The starting design was a 114-residue nanobody (VHH), modelled against a gamma-butyrobetaine hydroxylase-like N-terminal domain-containing protein from Pseudomonadota. All structures and binding outcomes here were computed, so each is a prediction and none is a measurement.

Target sequence: MSLTTPLPARLTVHRQTRVLEIVFEDGASFRIPFELMRVYSPSAEVRGHGPGQETLQTGKREVLIDALEPVGNYAVQPTFSDGHDTGIFTWEYLYFLGAEQDRLWSEYLSRLAKAGANRETPVPQQGAGGTGGCGHGARHDH

Starting binder: QVQLQESGGGLVQAGGSLRLSCAASGSDFRLYQVGWYRQAPGKQREFVAISFMDLEIYAGSVKGRFTISRDNAKNTVYLQMNSLEPEDTAVYYCNVKAGRRGYWGQGTQVTVSA

Predicted starting complex, target first:
Amino acid sequence: MSLTTPLPARLTVHRQTRVLEIVFEDGASFRIPFELMRVYSPSAEVRGHGPGQETLQTGKREVLIDALEPVGNYAVQPTFSDGHDTGIFTWEYLYFLGAEQDRLWSEYLSRLAKAGANRETPVPQQGAGGTGGCGHGARHDH
Amino acid sequence: QVQLQESGGGLVQAGGSLRLSCAASGSDFRLYQVGWYRQAPGKQREFVAISFMDLEIYAGSVKGRFTISRDNAKNTVYLQMNSLEPEDTAVYYCNVKAGRRGYWGQGTQVTVSA
């Protein structure tokens, strides 16, 4: 357990607004979108095997958290509605996500734009081709 | 093995309060994850509140109205339910996770009339 990160006192899973509310003992309070947690999940499937090997997550706009389980006294493990359940979110990481969420969100949107991807459509497994249809590779960024 | 005994359910008018209790057997209760879940007719079971060590986790629909608490000396977890609404009508289940195993109570009915 990090001596520099306060312990959380309360978590609230707001399904209607798709945010995790977390209140820390130091008084910090964050509302962290489920999508942000999902696309920055600390699992190997998202982070890859080293720096620069992160897998861009797409199509996660409407993801929910179906379950949230404590892991020891240092983390929680969410089960997302898309089946992703391999991310262990430490208190330090949740504090980081909460505190840096605007910057992280902007970086994520930039990565989507550069990849020609979006928040609504998952990356196809095969056969979809990147730029083959109408709108060939062009994306409108928000 | 962990045995669970729920109590405190019943019929109450909207705006009223109830306190559910769940007594658990076992010597390491303070280390257990304990929680309350509910299931309304025709709906999936949903979590209501979870307590683990000093951490509380709530569903947003009950935040501010329901409070989970525990008494480790009595091996008991409570759910204080205030400002009850008809939508809170459900069978409420106690859940205890001891190590990797979860245990469920048989449930207690809560009915909130308009």

Residues are numbered sequentially along each chain, without an antibody numbering scheme. The binder sat with CDR2 alongside a target strand, and the backbones of its Glu56, Ile57 and Tyr58 ran next to target Ala9 through Val13. Binder Glu56, Tyr58 and framework Gly60 made backbone hydrogen bonds to that strand. Binder Leu55 lay against target Pro8, Arg10, Leu11 and Trp91, while Ile57, Phe52 and Gln33 gathered around target Pro70. From the framework, Phe47 touched target Val13, and Lys63 rested on target Thr12 and formed a salt bridge with Glu21.

Each mutant was built on and compared with the template, meaning the best design up to that point.

When E56I was put into the binder, predicted affinity for the target fell sharply. Ile56 made the same backbone hydrogen bonds to target Ala9 and Leu11 as Glu56 had, so the contacts did not explain the drop. One possibility was that this CDR2 position suited a polar side chain better than a branched, hydrophobic one.

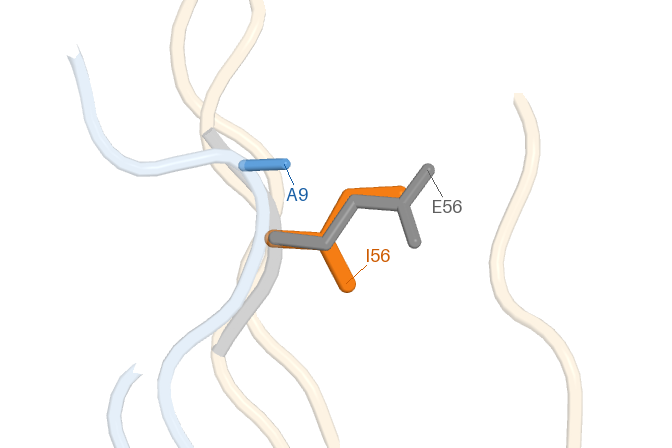
E56I near target Ala9, with the old side chain in gray, the new one in orange and the target in blue. These views use one predicted model apiece and draw its polar contacts as dashes; a bond that most other predictions lack is treated as absent in the text.

Swapping in I57V left a much weaker binder in the model. Ile57 of CDR2 had reached target Leu11, Leu68 and Pro70, a nonpolar patch spanning two strands. Valine, one carbon shorter, kept only Leu11, which suggested that the extra reach was needed to fill the patch.

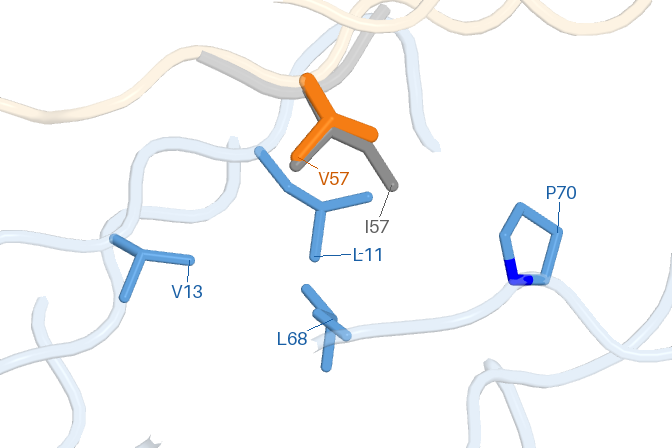
I57V with target Leu11, Val13, Leu68 and Pro70.

I57R, computed against the template, came out strongly negative for binding. The mutant could not be placed reliably on the target, so Arg57 had no contacts to interpret. A long, charged side chain was probably a poor match for the hydrophobic surface that isoleucine had covered.

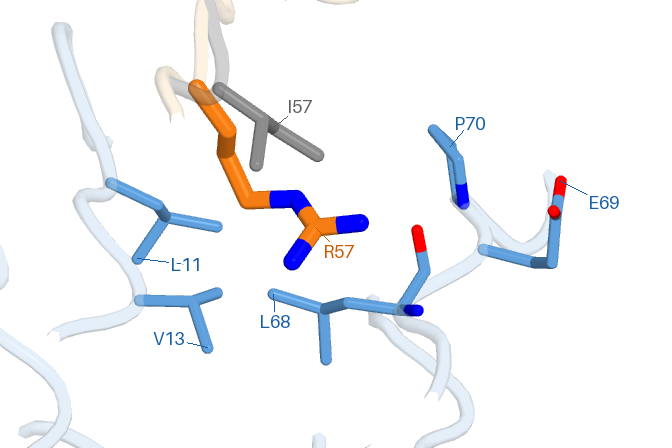
I57R laid onto the earlier design's pose, with target Leu11, Val13, Leu68, Glu69 and Pro70.

E56Q left predicted affinity about where it was. Gln56 preserved the backbone bonds to target Ala9 and Leu11, while binder Lys63 now sat near the like charge of target Arg10. Since glutamine was tolerated and isoleucine was not, polarity or shape seemed to matter more at position 56 than negative charge. The template kept its glutamate.

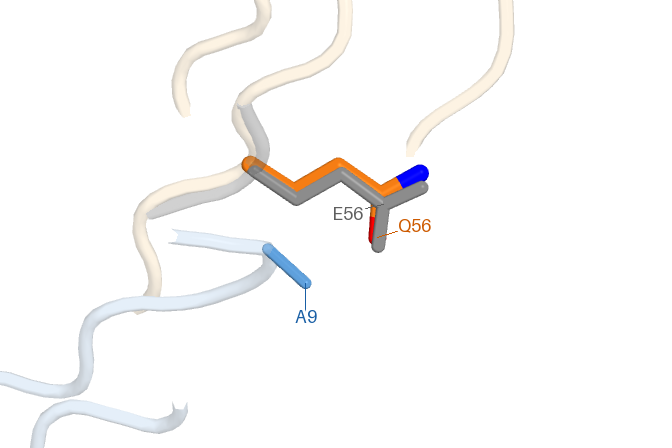
E56Q beside target Ala9.

With F52M+I57V adopted, the target was expected to be held far more weakly. In the template, Phe52 of CDR2 had covered target Pro70 and Gly72, and Ile57 had filled the neighbouring patch. The mutant gave no dependable pose. I57V had already been very costly alone, so the methionine's share could not be judged.

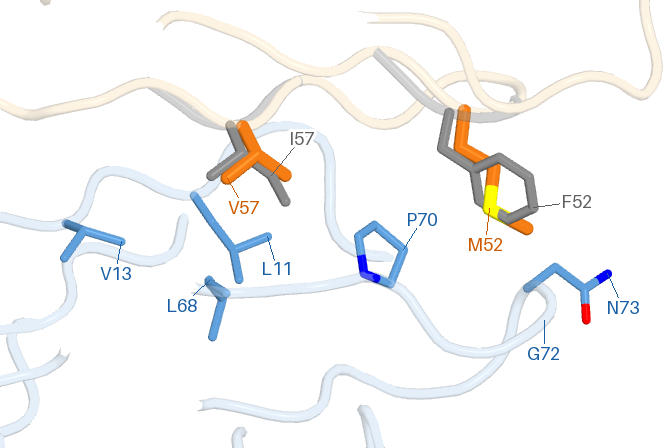
F52M+I57V with target Leu11, Val13, Leu68, Pro70, Gly72 and Asn73.

Modelled binding strength for Y58N seemed level with the template. Asn58 lost the contact that the tyrosine had made with target Arg10 but kept the backbone hydrogen bonds to Leu11 and Val13. The strand pairing apparently held without a ring at this CDR2 position. With nothing gained, Tyr58 stayed in the template.

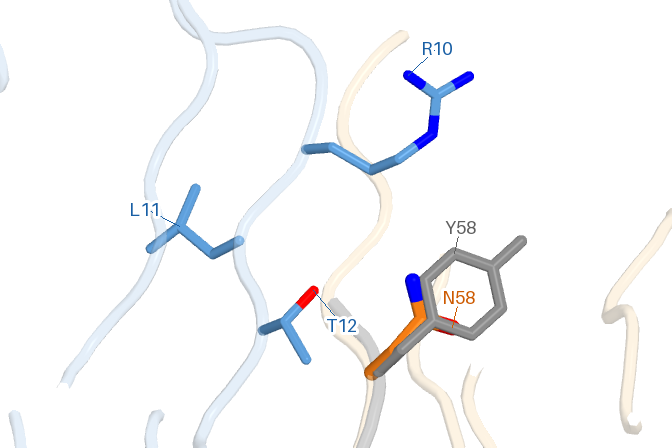
Y58N with target Arg10, Leu11 and Thr12.

Putting Q33Y into the binder lowered predicted affinity. Gln33, in CDR1, had hydrogen-bonded to target Glu69 and leaned against Pro70, and Tyr33 did both as well. The contacts therefore offered no explanation, although a bulky, rigid ring may have fitted less comfortably than the flexible amide.

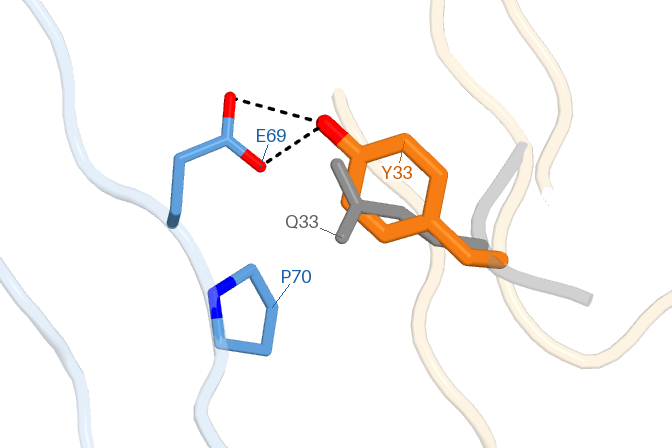
Q33Y with target Glu69 and Pro70.

Swapping in F52D was predicted to make a far weaker binder. The phenyl ring that had lain over target Pro70 and Gly72 became a small carboxylate, and the model no longer settled on a binding position. Proline and glycine offer little to compensate a buried charge, which may have added to the cost of losing the ring.

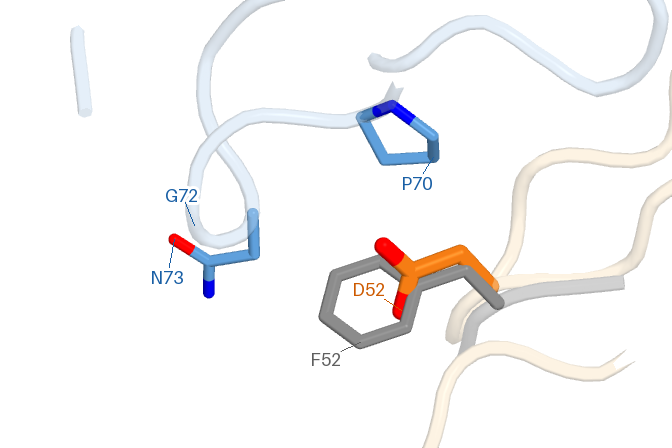
F52D laid onto the earlier design's pose, with target Pro70, Gly72 and Asn73.

The computed outcome for I50L+F52L was strongly negative for binding relative to the template. Ile50 of CDR2 had only grazed target Leu68, whereas Phe52 had made firm contact with Pro70 and Gly72. The mutant's placement was too uncertain to read. Keeping both positions hydrophobic was evidently not enough, but neither swap could be blamed individually.

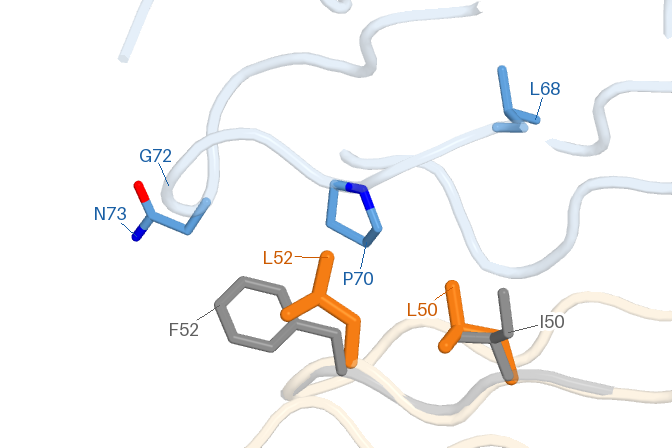
I50L+F52L laid onto the earlier design's pose, with target Leu68, Pro70, Gly72 and Asn73.

F52G weakened predicted affinity for the target. With no side chain, Gly52 made no lasting contact where phenylalanine had met target Pro70 and Gly72. The loss was plain but smaller than with aspartate, consistent with one penalty for removing the ring and another for putting a charge in its place.

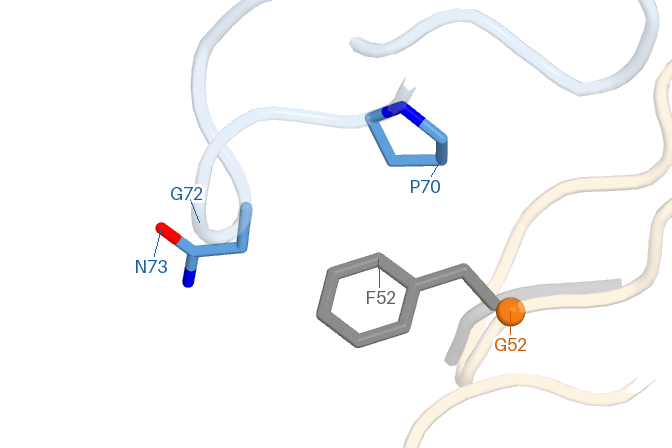
F52G with target Pro70, Gly72 and Asn73.

With F52W in place, the model had the target held about equally tightly. Trp52 retained the contacts with target Pro70 and Gly72 and added a hydrogen bond to the Gly72 backbone, for no clear gain. Of the replacements tried here, only this aromatic one was tolerated, suggesting that the site favored a flat ring against the proline. Phe52 remained in the template.

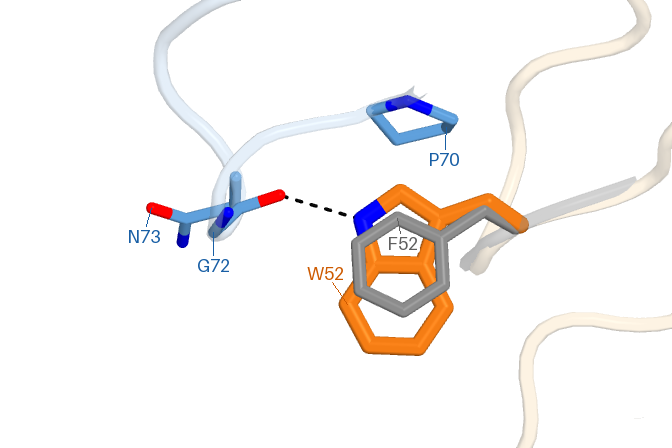
F52W with target Pro70, Gly72 and Asn73.

Predicted binding strength for D54E looked much the same as for the template. Both Asp54 and Glu54 merely brushed target Ala9. Lengthening this CDR2 side chain while keeping its negative charge changed little at the interface, and the swap was not kept.

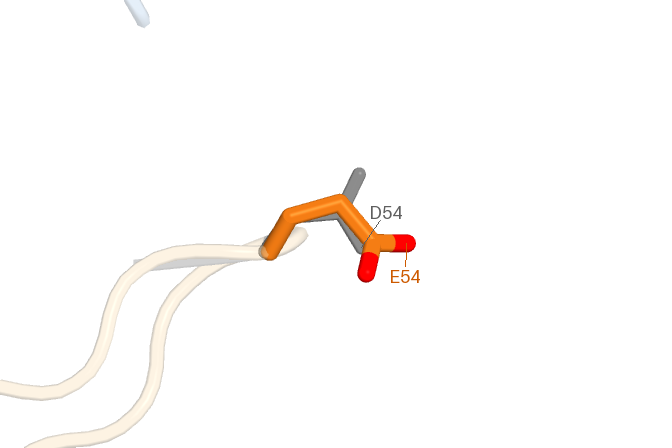
D54E, with no target residue close enough to be drawn.

When D28S+M53R was put into the binder, predicted affinity rose. Position 28, in CDR1, had no consistent contact with the target as either aspartate or serine. Met53 in CDR2 had none either, but Arg53 lay against target Asn73 and hydrogen-bonded to it, as suits a long side chain ending in hydrogen-bond donors. That contact was a plausible source of the gain, although the swaps were not tested separately. Both were carried into the new template.

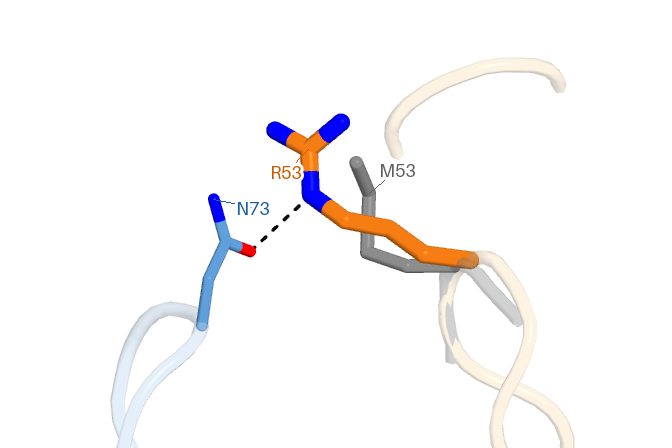
M53R with target Asn73.

Swapping in A59S left an equally good binder, by prediction. Ala59 of CDR2 had made only glancing contact with target Thr12 and Val13, and Ser59 did the same. The added hydroxyl found no hydrogen-bond partner on the target, and the template kept alanine.

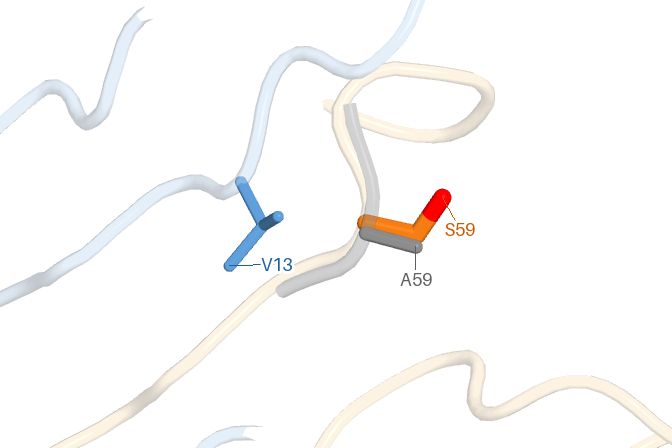
A59S beside target Val13.

D54R, computed against the template, was positive for binding. In this template, Asp54 sat close to Glu25 on a target loop, pairing negative charge with negative charge. Arg54 turned that encounter into a salt bridge. Given that glutamate had changed little earlier, the charge reversal was the likely reason for the gain. This mutant became the template.

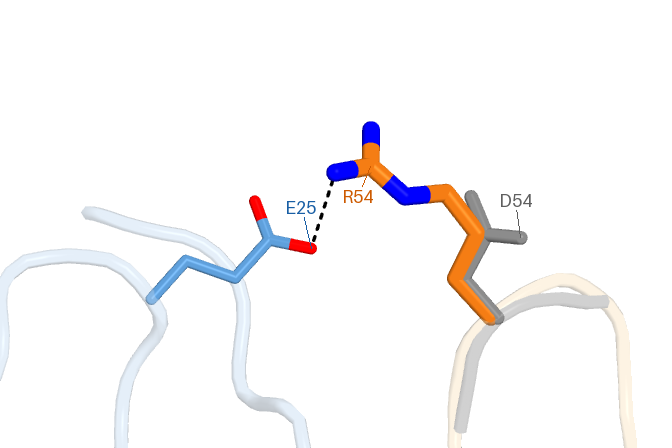
D54R with target Glu25.

L55Y left modelled affinity essentially as it was. Leu55 of CDR2 had touched target Pro8, Arg10, Leu11 and the helix residue Trp91. Tyr55 kept Pro8, Leu11 and Trp91, gave up Arg10, and reached Ala9 and Pro70. This largely nonpolar site appeared to accept either side chain, and leucine was retained.

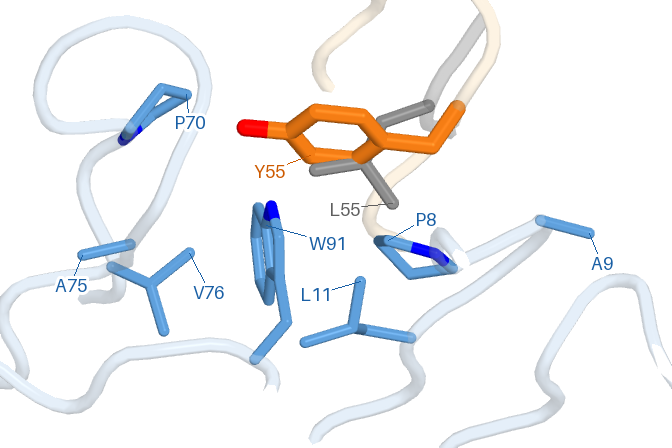
L55Y with target Pro8, Ala9, Leu11, Pro70, Ala75, Val76 and Trp91.

With Y58W adopted, the target was predicted to be held more tightly. Trp58 kept the backbone bonds to target Leu11 and Val13 and the contact with Arg10, and its broader ring also reached Thr12. Elsewhere, binder Glu56 gained a salt bridge with target Arg10, while binder Leu55 lost its contact with Leu11. Asparagine had matched tyrosine here, so the benefit probably came from the indole's wider coverage of the strand, the new salt bridge, or both. The swap was kept.

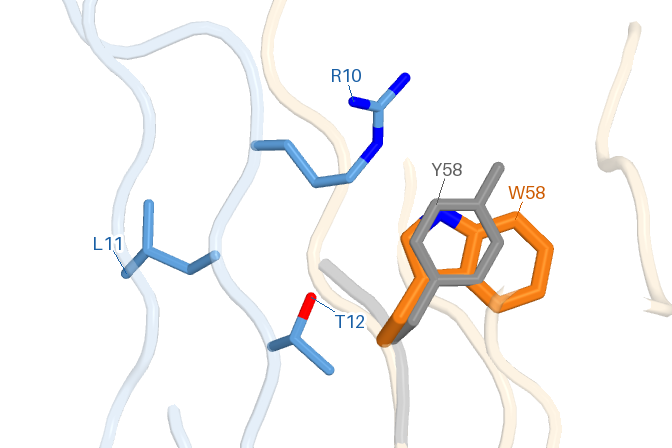
Y58W with target Arg10, Leu11 and Thr12.

That mutant was the best design overall. It carried D28S+M53R+D54R+Y58W and was predicted to bind far better than the start, with a confidently modelled interface.

Final binder: QVQLQESGGGLVQAGGSLRLSCAASGSSFRLYQVGWYRQAPGKQREFVAISFRRLEIWAGSVKGRFTISRDNAKNTVYLQMNSLEPEDTAVYYCNVKAGRRGYWGQGTQVTVSA

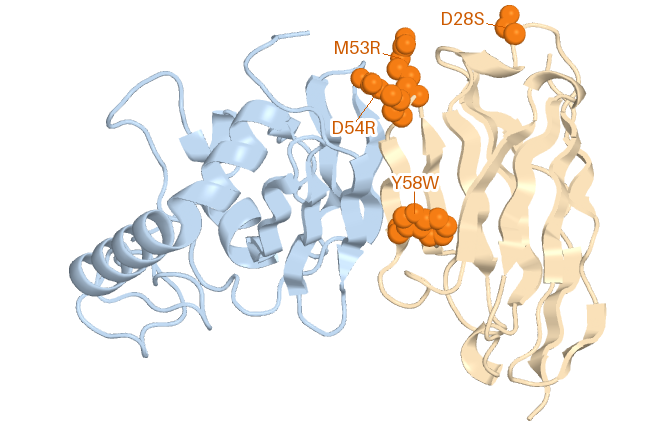
The whole final complex, with the target in pale blue, the binder in pale orange and the side chains that differ from the start as orange spheres.

Taken together, the predictions favored a binder that paired its backbone with target Ala9, Leu11 and Val13 through positions 56, 58 and 60, and covered the nonpolar surface next to that strand. This called for isoleucine at 57 against target Leu11, Leu68 and Pro70, an aromatic ring at 52 over Pro70, and leucine or tyrosine at 55 against Pro8 and Trp91. Along the strand, the model preferred glutamate or glutamine at 56 and tryptophan at 58, across target Arg10 and Thr12.

Around that core, the predictions favored polar partners: arginine at 54 for target Glu25, glutamine at 33 for Glu69, and probably arginine at 53 for Asn73. The final model also showed binder Lys63 and CDR3 Lys97 in salt bridges with target Glu21 and Glu69, respectively, and binder Phe47 and Ile50 against target Val13 and Pro70, though none of these was varied alone. The changes to avoid, by prediction, were shortening or charging position 57, removing the ring at 52, placing isoleucine at 56 or tyrosine at 33, and leaving an acidic side chain facing target Glu25.